A minibinder against the secretin/TonB short N-terminal domain of a Gluconobacter protein

Target sequence: MLRIETKALAAAVAELARKTKCPVLVDEELLRGGKSIAIAGVYTPREALIRLLGNAELDVVETVQGLAVMPVSYRAAHCMDHAERM
Starting binder sequence: SLELERRIRSFFIEFSESEDDEEDSNVYVLRYRAGGFSMLFIASKEDAKDIVEILEYVINMLRELIEEYPNSPLLKIAYENFLEVYEEEKAQ

Computed backbone of the complex, before any changes:
């Protein structure tokens, strides 16, 4: 059972990491100025983080060490071509 | 910006403990900045005993992320910077 009240997004992510014992890696800009929704229920750490972020453009990736938040565009992005210098 | 991209070893790693709120006070926060790229690593103080273990978490996570997201050169740069700091701290 996991319960996290509405608060600043950085604080909510910190509470999640503390309560689940699951480290979180995230771009600091994604947390700036945001607020989480409240969550209460039985969630995996990944599911809880997805709900806290509330942003479909973000992917929560499970690693052996913890959770990482990456833009979904990173999975499907074309390689940026800066090969003018070839 | 071109100025930030040209700095060799122009990165910043800051390690801190949260002390602002009793409810949020039991976490380590490791902040990385290099040019226009930043990352925040947050972990319970119960997960690691010191900065060396925190850096191990970050290094291993970045290794996995680089394999999954090979299109992000910033992940590789961050990984190499964290590895450098980790080796220095471990040698203490």
């Amino acid at each position: 059972m996991l319960r996290i009240e509405t608060k600043a997004l950085a604080a909510a992510v910190a509470e999640l990491a503390r309560k689940t014992k699951c480290p979180v890696l995230v771009d600091e800009e994604l947390l700036r100025g945001g607020k989480s929704i409240a969550i209460a229920g039985v969630y995996t750490p990944r599911e809880a983080l997805i709900r806290l972020l509330g942003n479909a453009e973000l992917d929560v990736v499970e690693t052996v060490q913890g959770l990482a938040v990456m833009p979904v565009s990173y999975r499907a992005a074309h390689c940026m071509d800066h090969a003018e210098r070839m | 910006s071109l100025e930030l991209e040209r700095r060799i070893r122009s990165f910043f790693i800051e390690f801190s403990e949260s002390e602002d709120d009793e409810e949020d006070s039991n976490v380590y926060v490791l902040r990385y900045r290099a040019g226009g790229f930043s990352m925040l690593f947050i972990a319970s103080k119960e997960d690691a005993k010191d900065i060396v273990e925190i850096l191990e978490y970050v290094i291993n996570m970045l290794r996995e992320l680089i394999e999954e997201y090979p299109n992000s050169p910033l992940l590789k740069i961050a990984y190499e910077n964290f590895l450098e700091v980790y080796e220095e701290e471990k040698a203490q």

The target is a secretin/TonB short N-terminal domain-containing protein from Gluconobacter, and the binder is a 92-residue minibinder. Structures and outcomes alike come from computation, not measurement: a structure prediction model expects these effects, and real binding may differ.

The target's site has three parts. One is an edge strand, Val24 to Asp27, beside a helix carrying Ala14 and Arg18. The second is a greasy sheet surface, with Val61, Leu67, Ala68 and Met70, bordered by the Thr63 to Gly66 loop. The third is a helix offering Tyr74 and Arg75. The binder's strand 3 lies along the target's edge strand, pairing backbone to backbone through Leu40 and Ile42. Its helix 2 covers the sheet with Met61 and Leu65, and Tyr69, in the loop that follows, reaches the target's Asp59, Tyr74 and Arg75. Each trial below is compared with the template, the best design so far.

1. This trial makes two changes, A43V in strand 3 and N60E in helix 2. In the template, Ala43 packs against the target's Pro23 and Asn60 against its Gln65. The likely effect of A43V with N60E is that binding gets much stronger, so both changes enter the template. Val43 and Glu60 keep the same partners. Valine's larger greasy side chain probably covers Pro23 better, but the two changes are not separated, and the contacts alone don't show why the gain is so large.

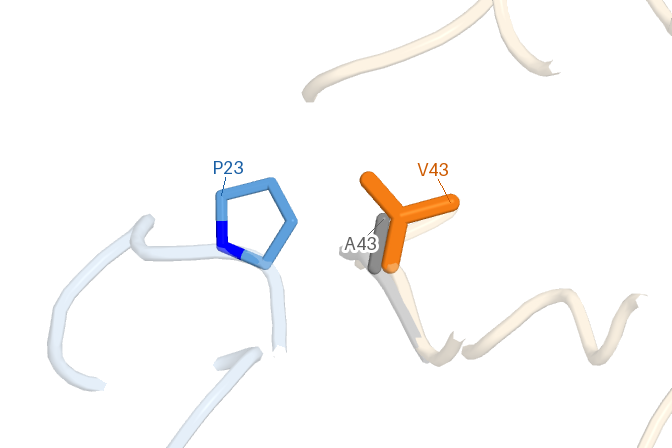
A43V in the binder beside the target's Pro23, with the old side chain gray, the new one orange and the target's residue blue. In every panel, a dashed line is a polar contact in that particular model; the discussion ignores those that don't recur across predictions.

2. The next changes are F41L in strand 3 and L65I in helix 2. Phe41 packs on the target's Pro23 and Leu25, while Leu65 sits against Val61, Ala68 and Met70. The F41L/L65I variant is predicted to bind the target far worse, and the template stays as it was. Leu41 keeps Leu25 but loses Pro23, and Ile65 loses Val61. The likely reason is poorer filling of two greasy patches, though the trial cannot say which matters more.

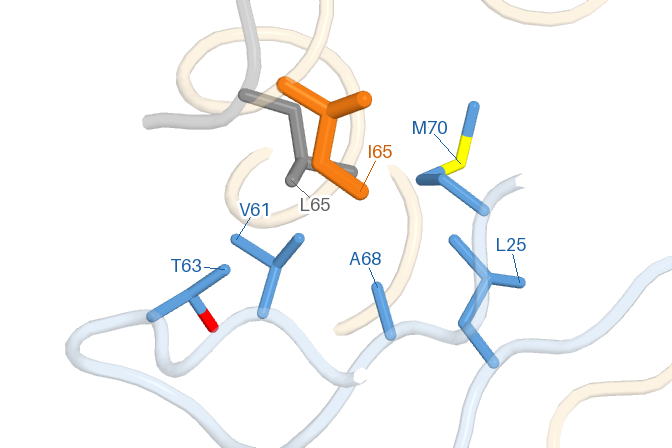
L65I in the binder, with the target's Leu25, Val61, Thr63, Ala68 and Met70.

3. Here I42V in strand 3 is paired with E68D near the end of helix 2. Ile42 packs on the target's Ala14 and shares backbone hydrogen bonds with Val24; Glu68 forms a salt bridge with Arg75. The I42V/E68D variant is a drop: it is predicted to bind far worse. Val42 keeps both partners and also meets Ala17, whereas Asp68 has no steady contact with the target. Aspartate is one carbon shorter, so it probably falls short of Arg75.

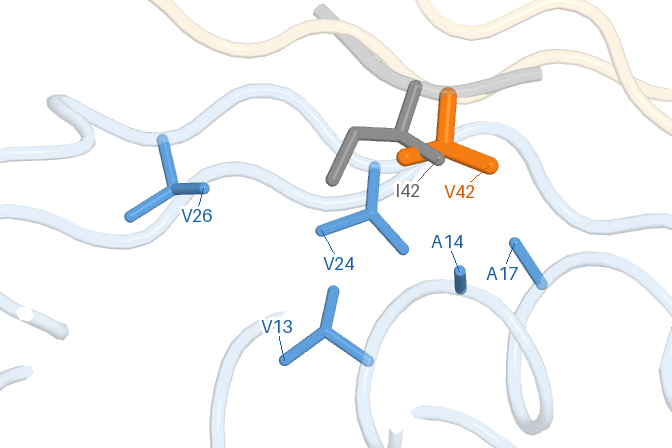
I42V in the binder, with the target's Val13, Ala14, Ala17, Val24 and Val26.

4. This trial combines E23D, in a loop, with E64N in helix 2. Glu23 makes only a light contact with the target's Lys7. Glu64 packs on Thr63 and Val64, and its side chain hydrogen-bonds to the backbone of Val64. Variant E23D/E64N, set against the target: a large predicted loss in affinity, and neither change is kept. Asp23 lightly meets Arg18 and Lys19 instead. Asn64 gives up its former contacts for a hydrogen bond to Gln65, which probably doesn't make up for them.

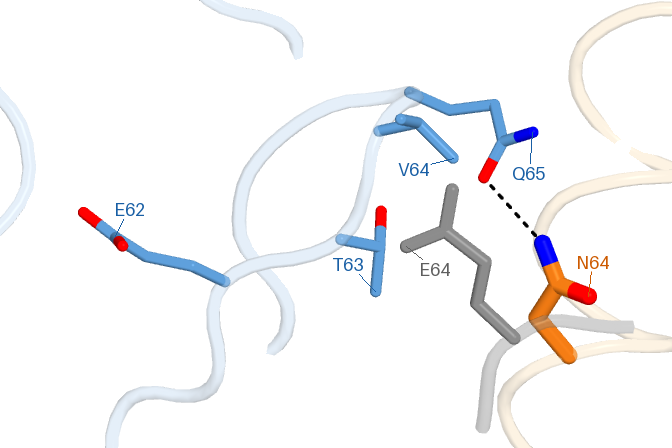
E64N in the binder, with the target's Glu62, Thr63, Val64 and Gln65.

5. The changes are S44Y, at the end of strand 3, and M61L, in the middle of helix 2. Ser44 packs on the target's Arg18, and Met61 spans Leu25, Gln65, Gly66, Leu67 and Ala68. The likely effect of S44Y with M61L is that binding gets much weaker, so the template is unchanged. The model places neither new side chain reliably, so the contacts cannot explain the loss. One possibility is that leucine, shorter than methionine, covers less of the sheet.

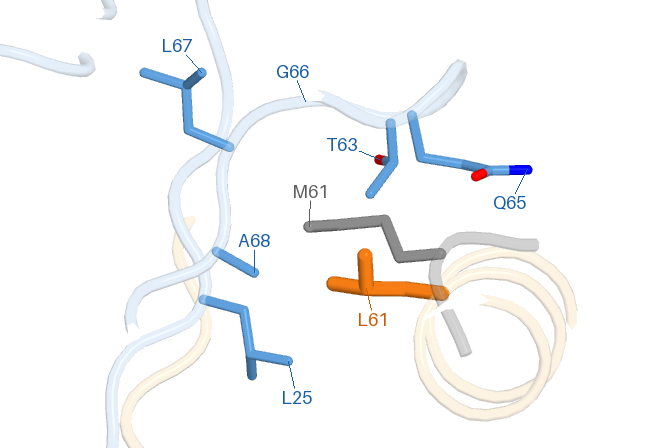
M61L in the binder, with the target's Leu25, Thr63, Gln65, Gly66, Leu67 and Ala68.

6. N26D, in a loop, comes with V43N, at the position changed in trial 1. Asn26 grazes the target's Arg18, and Val43 packs on Pro23. The N26D/V43N variant is predicted to bind the target far worse, and Val43 stays. Asn43 still lies against Pro23, while Asp26 has no steady contact, despite a charge opposite to that of Arg18. A polar side chain probably suits the greasy proline less well than valine does.

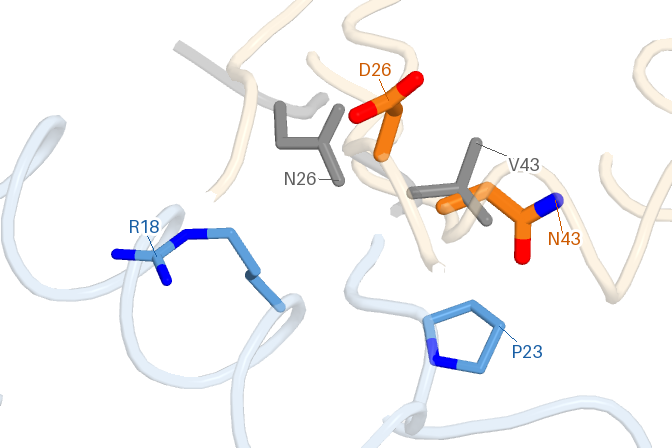
V43N and N26D in the binder, with the target's Arg18 and Pro23.

7. Two neighbors in helix 2 change together, M61Q and L62D. Met61 has the broad contact with the target's sheet described in trial 5, and Leu62 only brushes Leu25. The M61Q/L62D variant is another drop, predicted to bind far worse. Neither new side chain is placed with confidence. Still, putting a polar group and a charge against a largely greasy surface is a likely reason.

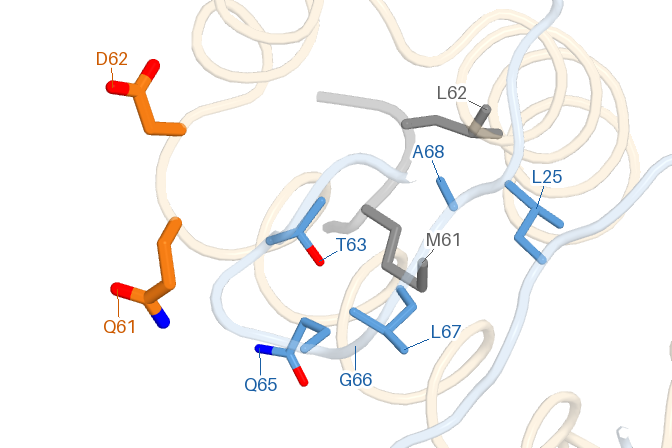
M61Q and L62D in the binder, laid onto the earlier design's pose, with the target's Leu25, Thr63, Gln65, Gly66, Leu67 and Ala68.

8. F41L returns, now with L62Y in helix 2. Phe41 packs on the target's Pro23 and Leu25, and Leu62 lightly touches Leu25. Variant F41L/L62Y, set against the target: a large predicted loss in affinity, leaving the template in place. Leu41 again loses Pro23, while Tyr62 packs more fully on Leu25. The added contact doesn't rescue the variant, perhaps because leucine lacks the broad aromatic face that phenylalanine lays on Pro23.

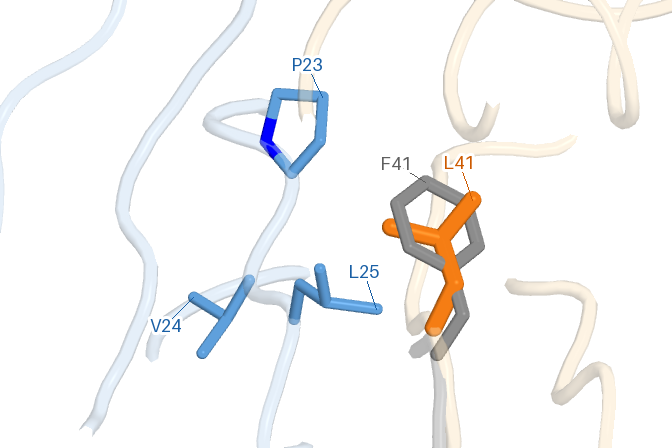
F41L in the binder, with the target's Pro23, Val24 and Leu25.

9. This trial joins L40V in strand 3 to Y69M in the loop after helix 2. Leu40 pairs through its backbone with the target's Val26 and packs on Val26 and Glu28. Tyr69 packs on Val61, Met70, Tyr74 and Arg75. The likely effect of L40V with Y69M is that binding gets weaker, and the template remains. Val40 keeps every contact, but Met69 holds only Met70 and Tyr74. The lost tyrosine ring is the likelier cause.

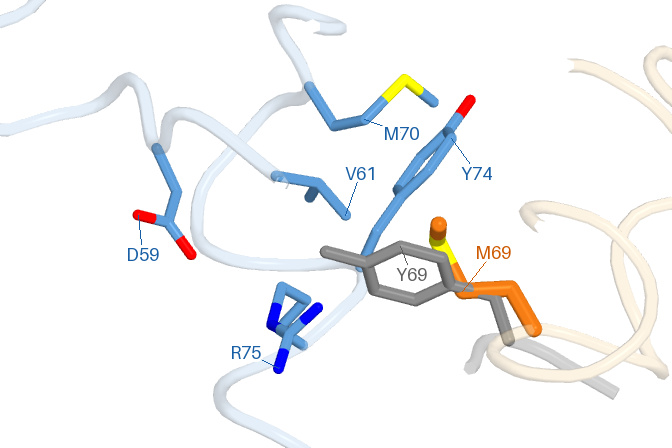
Y69M in the binder, with the target's Asp59, Val61, Met70, Tyr74 and Arg75.

10. S44A in strand 3 is tried with Y69E. Ser44 packs on the target's Arg18, and Tyr69 has the four partners listed in trial 9. The S44A/Y69E variant is predicted to bind the target about as well, and the template is not replaced. Ala44 still packs on Arg18. Glu69 trades the tyrosine's packing for a salt bridge with Arg75, while the binder's Glu68 loses its own bridge to that arginine. The new charge pairing probably offsets the lost packing.

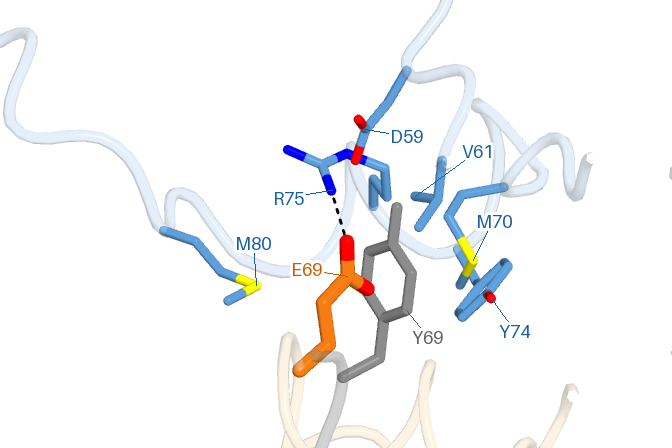
Y69E in the binder, with the target's Asp59, Val61, Met70, Tyr74, Arg75 and Met80.

11. The changes are F37Y, at the start of strand 3, and E64D in helix 2. Phe37 lightly touches the target's Tyr74; Glu64 packs on Thr63 and Val64 and hydrogen-bonds to the backbone of Val64. The F37Y/E64D variant is a drop, predicted to bind worse. Tyr37 adds a light touch on Asp27. Asp64 keeps the hydrogen bond and Thr63 but no longer packs on Val64, probably because its side chain is shorter.

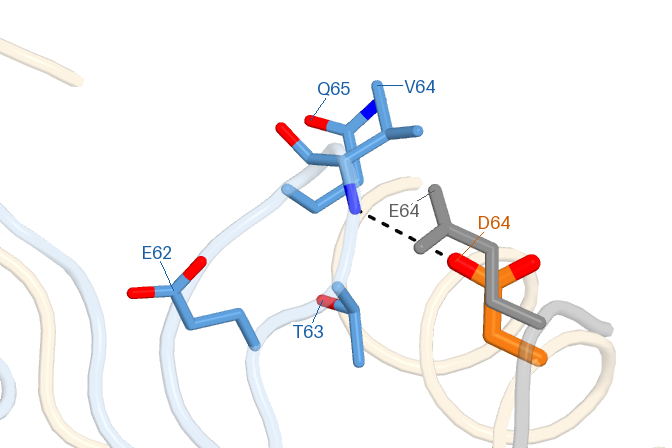
E64D in the binder, with the target's Glu62, Thr63, Val64 and Gln65.

12. R31F in strand 2 is combined with L65I in helix 2. Arg31 packs on the target's Glu28 and forms a salt bridge with it, and Leu65 packs on Val61, Ala68 and Met70. Variant R31F/L65I, set against the target: a large predicted loss in affinity, so neither change is adopted. Phe31 still packs on Glu28 but cannot pair with its charge, and Ile65 again loses Val61. Either could contribute.

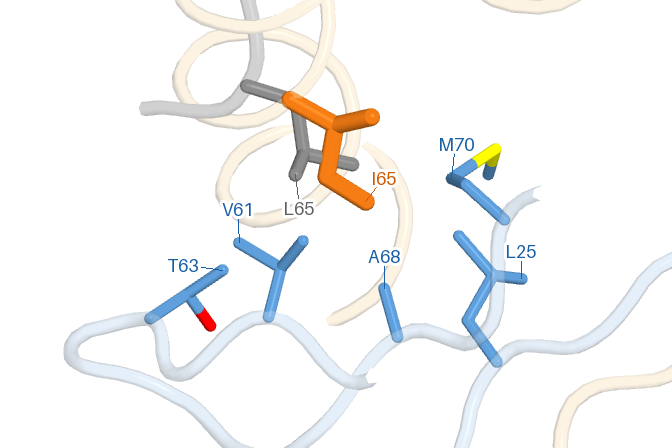
L65I in the binder, with the target's Leu25, Val61, Thr63, Ala68 and Met70.

13. S25P sits in a loop and L74R in helix 3. Ser25 has no steady contact with the target, and Leu74 only grazes Tyr74. The likely effect of S25P with L74R is that binding gets stronger, and both changes join the template. Pro25 now touches Arg18 lightly, and Arg74 still grazes Tyr74. These small contacts hardly explain the gain. Proline may help by stiffening the loop, but the trial doesn't isolate it.

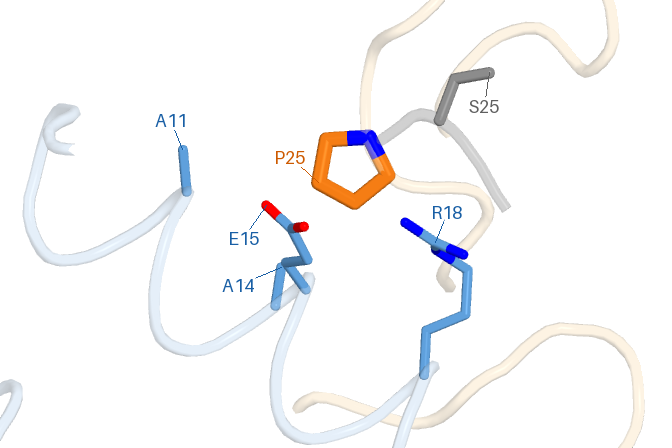
S25P in the binder, with the target's Ala11, Ala14, Glu15 and Arg18.

14. S10N, in a loop, accompanies Y69F. Ser10 has no steady contact with the target. Tyr69 hydrogen-bonds to Asp59 and packs on Val61, Met70, Tyr74 and Arg75. The S10N/Y69F variant is predicted to bind the target far worse, and Tyr69 stays. Phe69 keeps all the packing and adds His78, but without a hydroxyl it cannot make the bond to Asp59. That loss is a likely reason, though an incomplete one, since Y69E loses the hydroxyl too without a predicted penalty.

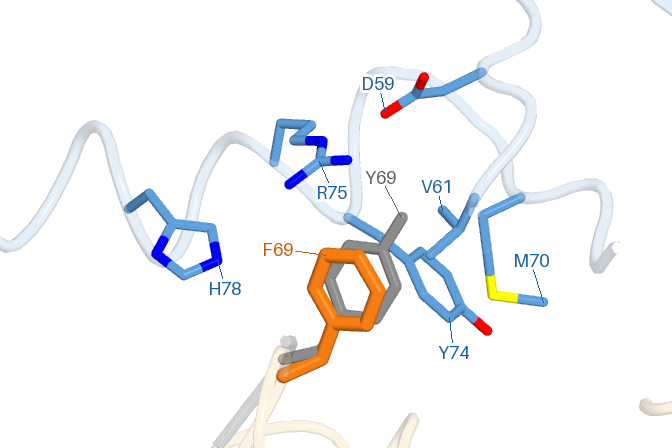
Y69F in the binder, with the target's Asp59, Val61, Met70, Tyr74, Arg75 and His78.

15. S44A is tried again, this time with D50N in a loop. Ser44 lightly touches the target's Ala17 and Arg18, and Asp50 has no steady contact. The S44A/D50N variant brings no gain and no loss in predicted binding, and the template is kept. Ala44 packs on Arg18, and Asn50 still makes no steady contact. Such small changes at the rim probably matter little.

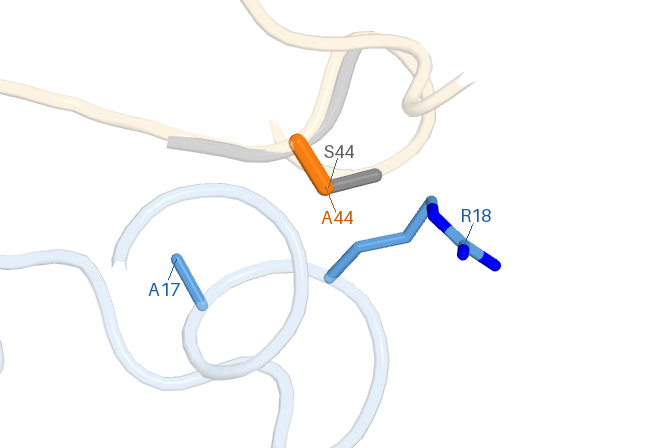
S44A in the binder, with the target's Ala17 and Arg18.

16. Two helix 2 changes meet here, Y57F and E64N. Tyr57 packs on the target's Pro23 and Gln65; Glu64 packs on Thr63 and hydrogen-bonds to the backbone of Val64. Variant Y57F/E64N, set against the target: a large predicted loss in affinity, and the template stands. Phe57 keeps both partners. Asn64 again swaps its contacts for a hydrogen bond to Gln65, the binder's pose shifts, and Val43 comes away from Pro23. The loss of Glu64 is the likelier cause, as in trial 4.

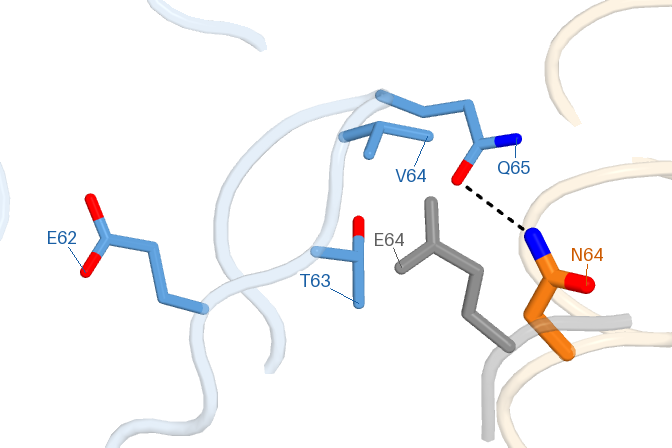
E64N in the binder, with the target's Glu62, Thr63, Val64 and Gln65.

17. D47V, in the loop after strand 3, is paired with E84A in helix 3. Asp47 packs on the target's Lys21, and Glu84 has no steady contact. The likely effect of D47V with E84A is that binding gets neither stronger nor weaker, and the template is retained. Val47 still packs on Lys21, and Ala84 remains without a steady contact. Valine can probably rest against the greasy part of the lysine side chain, making up for the lost charge.

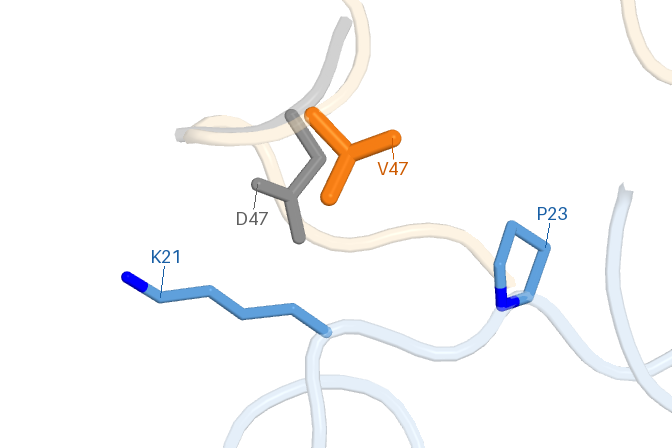
D47V in the binder, with the target's Lys21 and Pro23.

The best design overall is the one from trial 13. It carries A43V, N60E, S25P and L74R, and is predicted to bind far better than the starting design.

Final binder sequence: SLELERRIRSFFIEFSESEDDEEDPNVYVLRYRAGGFSMLFIVSKEDAKDIVEILEYVIEMLRELIEEYPNSPRLKIAYENFLEVYEEEKAQ

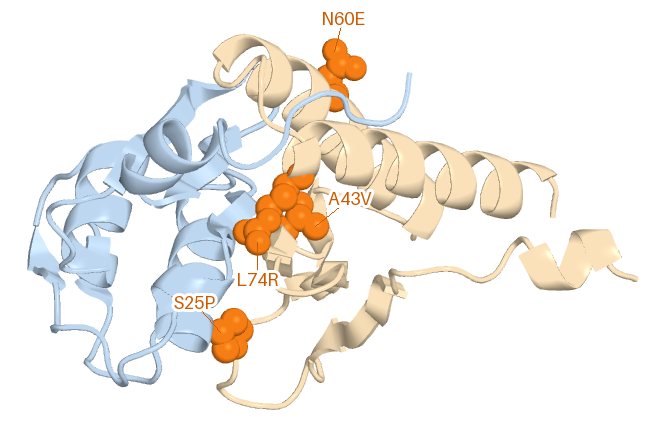
The whole final complex, target pale blue and binder pale orange, with the side chains that differ from the start shown as orange spheres.

What this target wants, as far as the predictions favor anything, is a greasy strand and helix framed by well-placed charges. Along the edge strand, they favor phenylalanine at 41, against Pro23 and Leu25, and valine at 43; leucine at 41 and asparagine at 43 appear only in losing variants. On the sheet, they favor methionine at 61 and leucine at 65, and even close greasy substitutes there come with large losses. Around these, they favor acids at 64 and 68, with glutamate's length, and arginine at 31 facing Glu28. Position 69 is less clear: tyrosine is favored over methionine or phenylalanine, but glutamate does about as well by pairing with Arg75. Positions 44 and 47 tolerate small changes. The things to avoid are polar groups facing Pro23 or the sheet, and shortened acids beside Val64 and Arg75. Because every trial joins two changes, these are leanings rather than proofs, and the gains from N60E, S25P and L74R remain unassigned.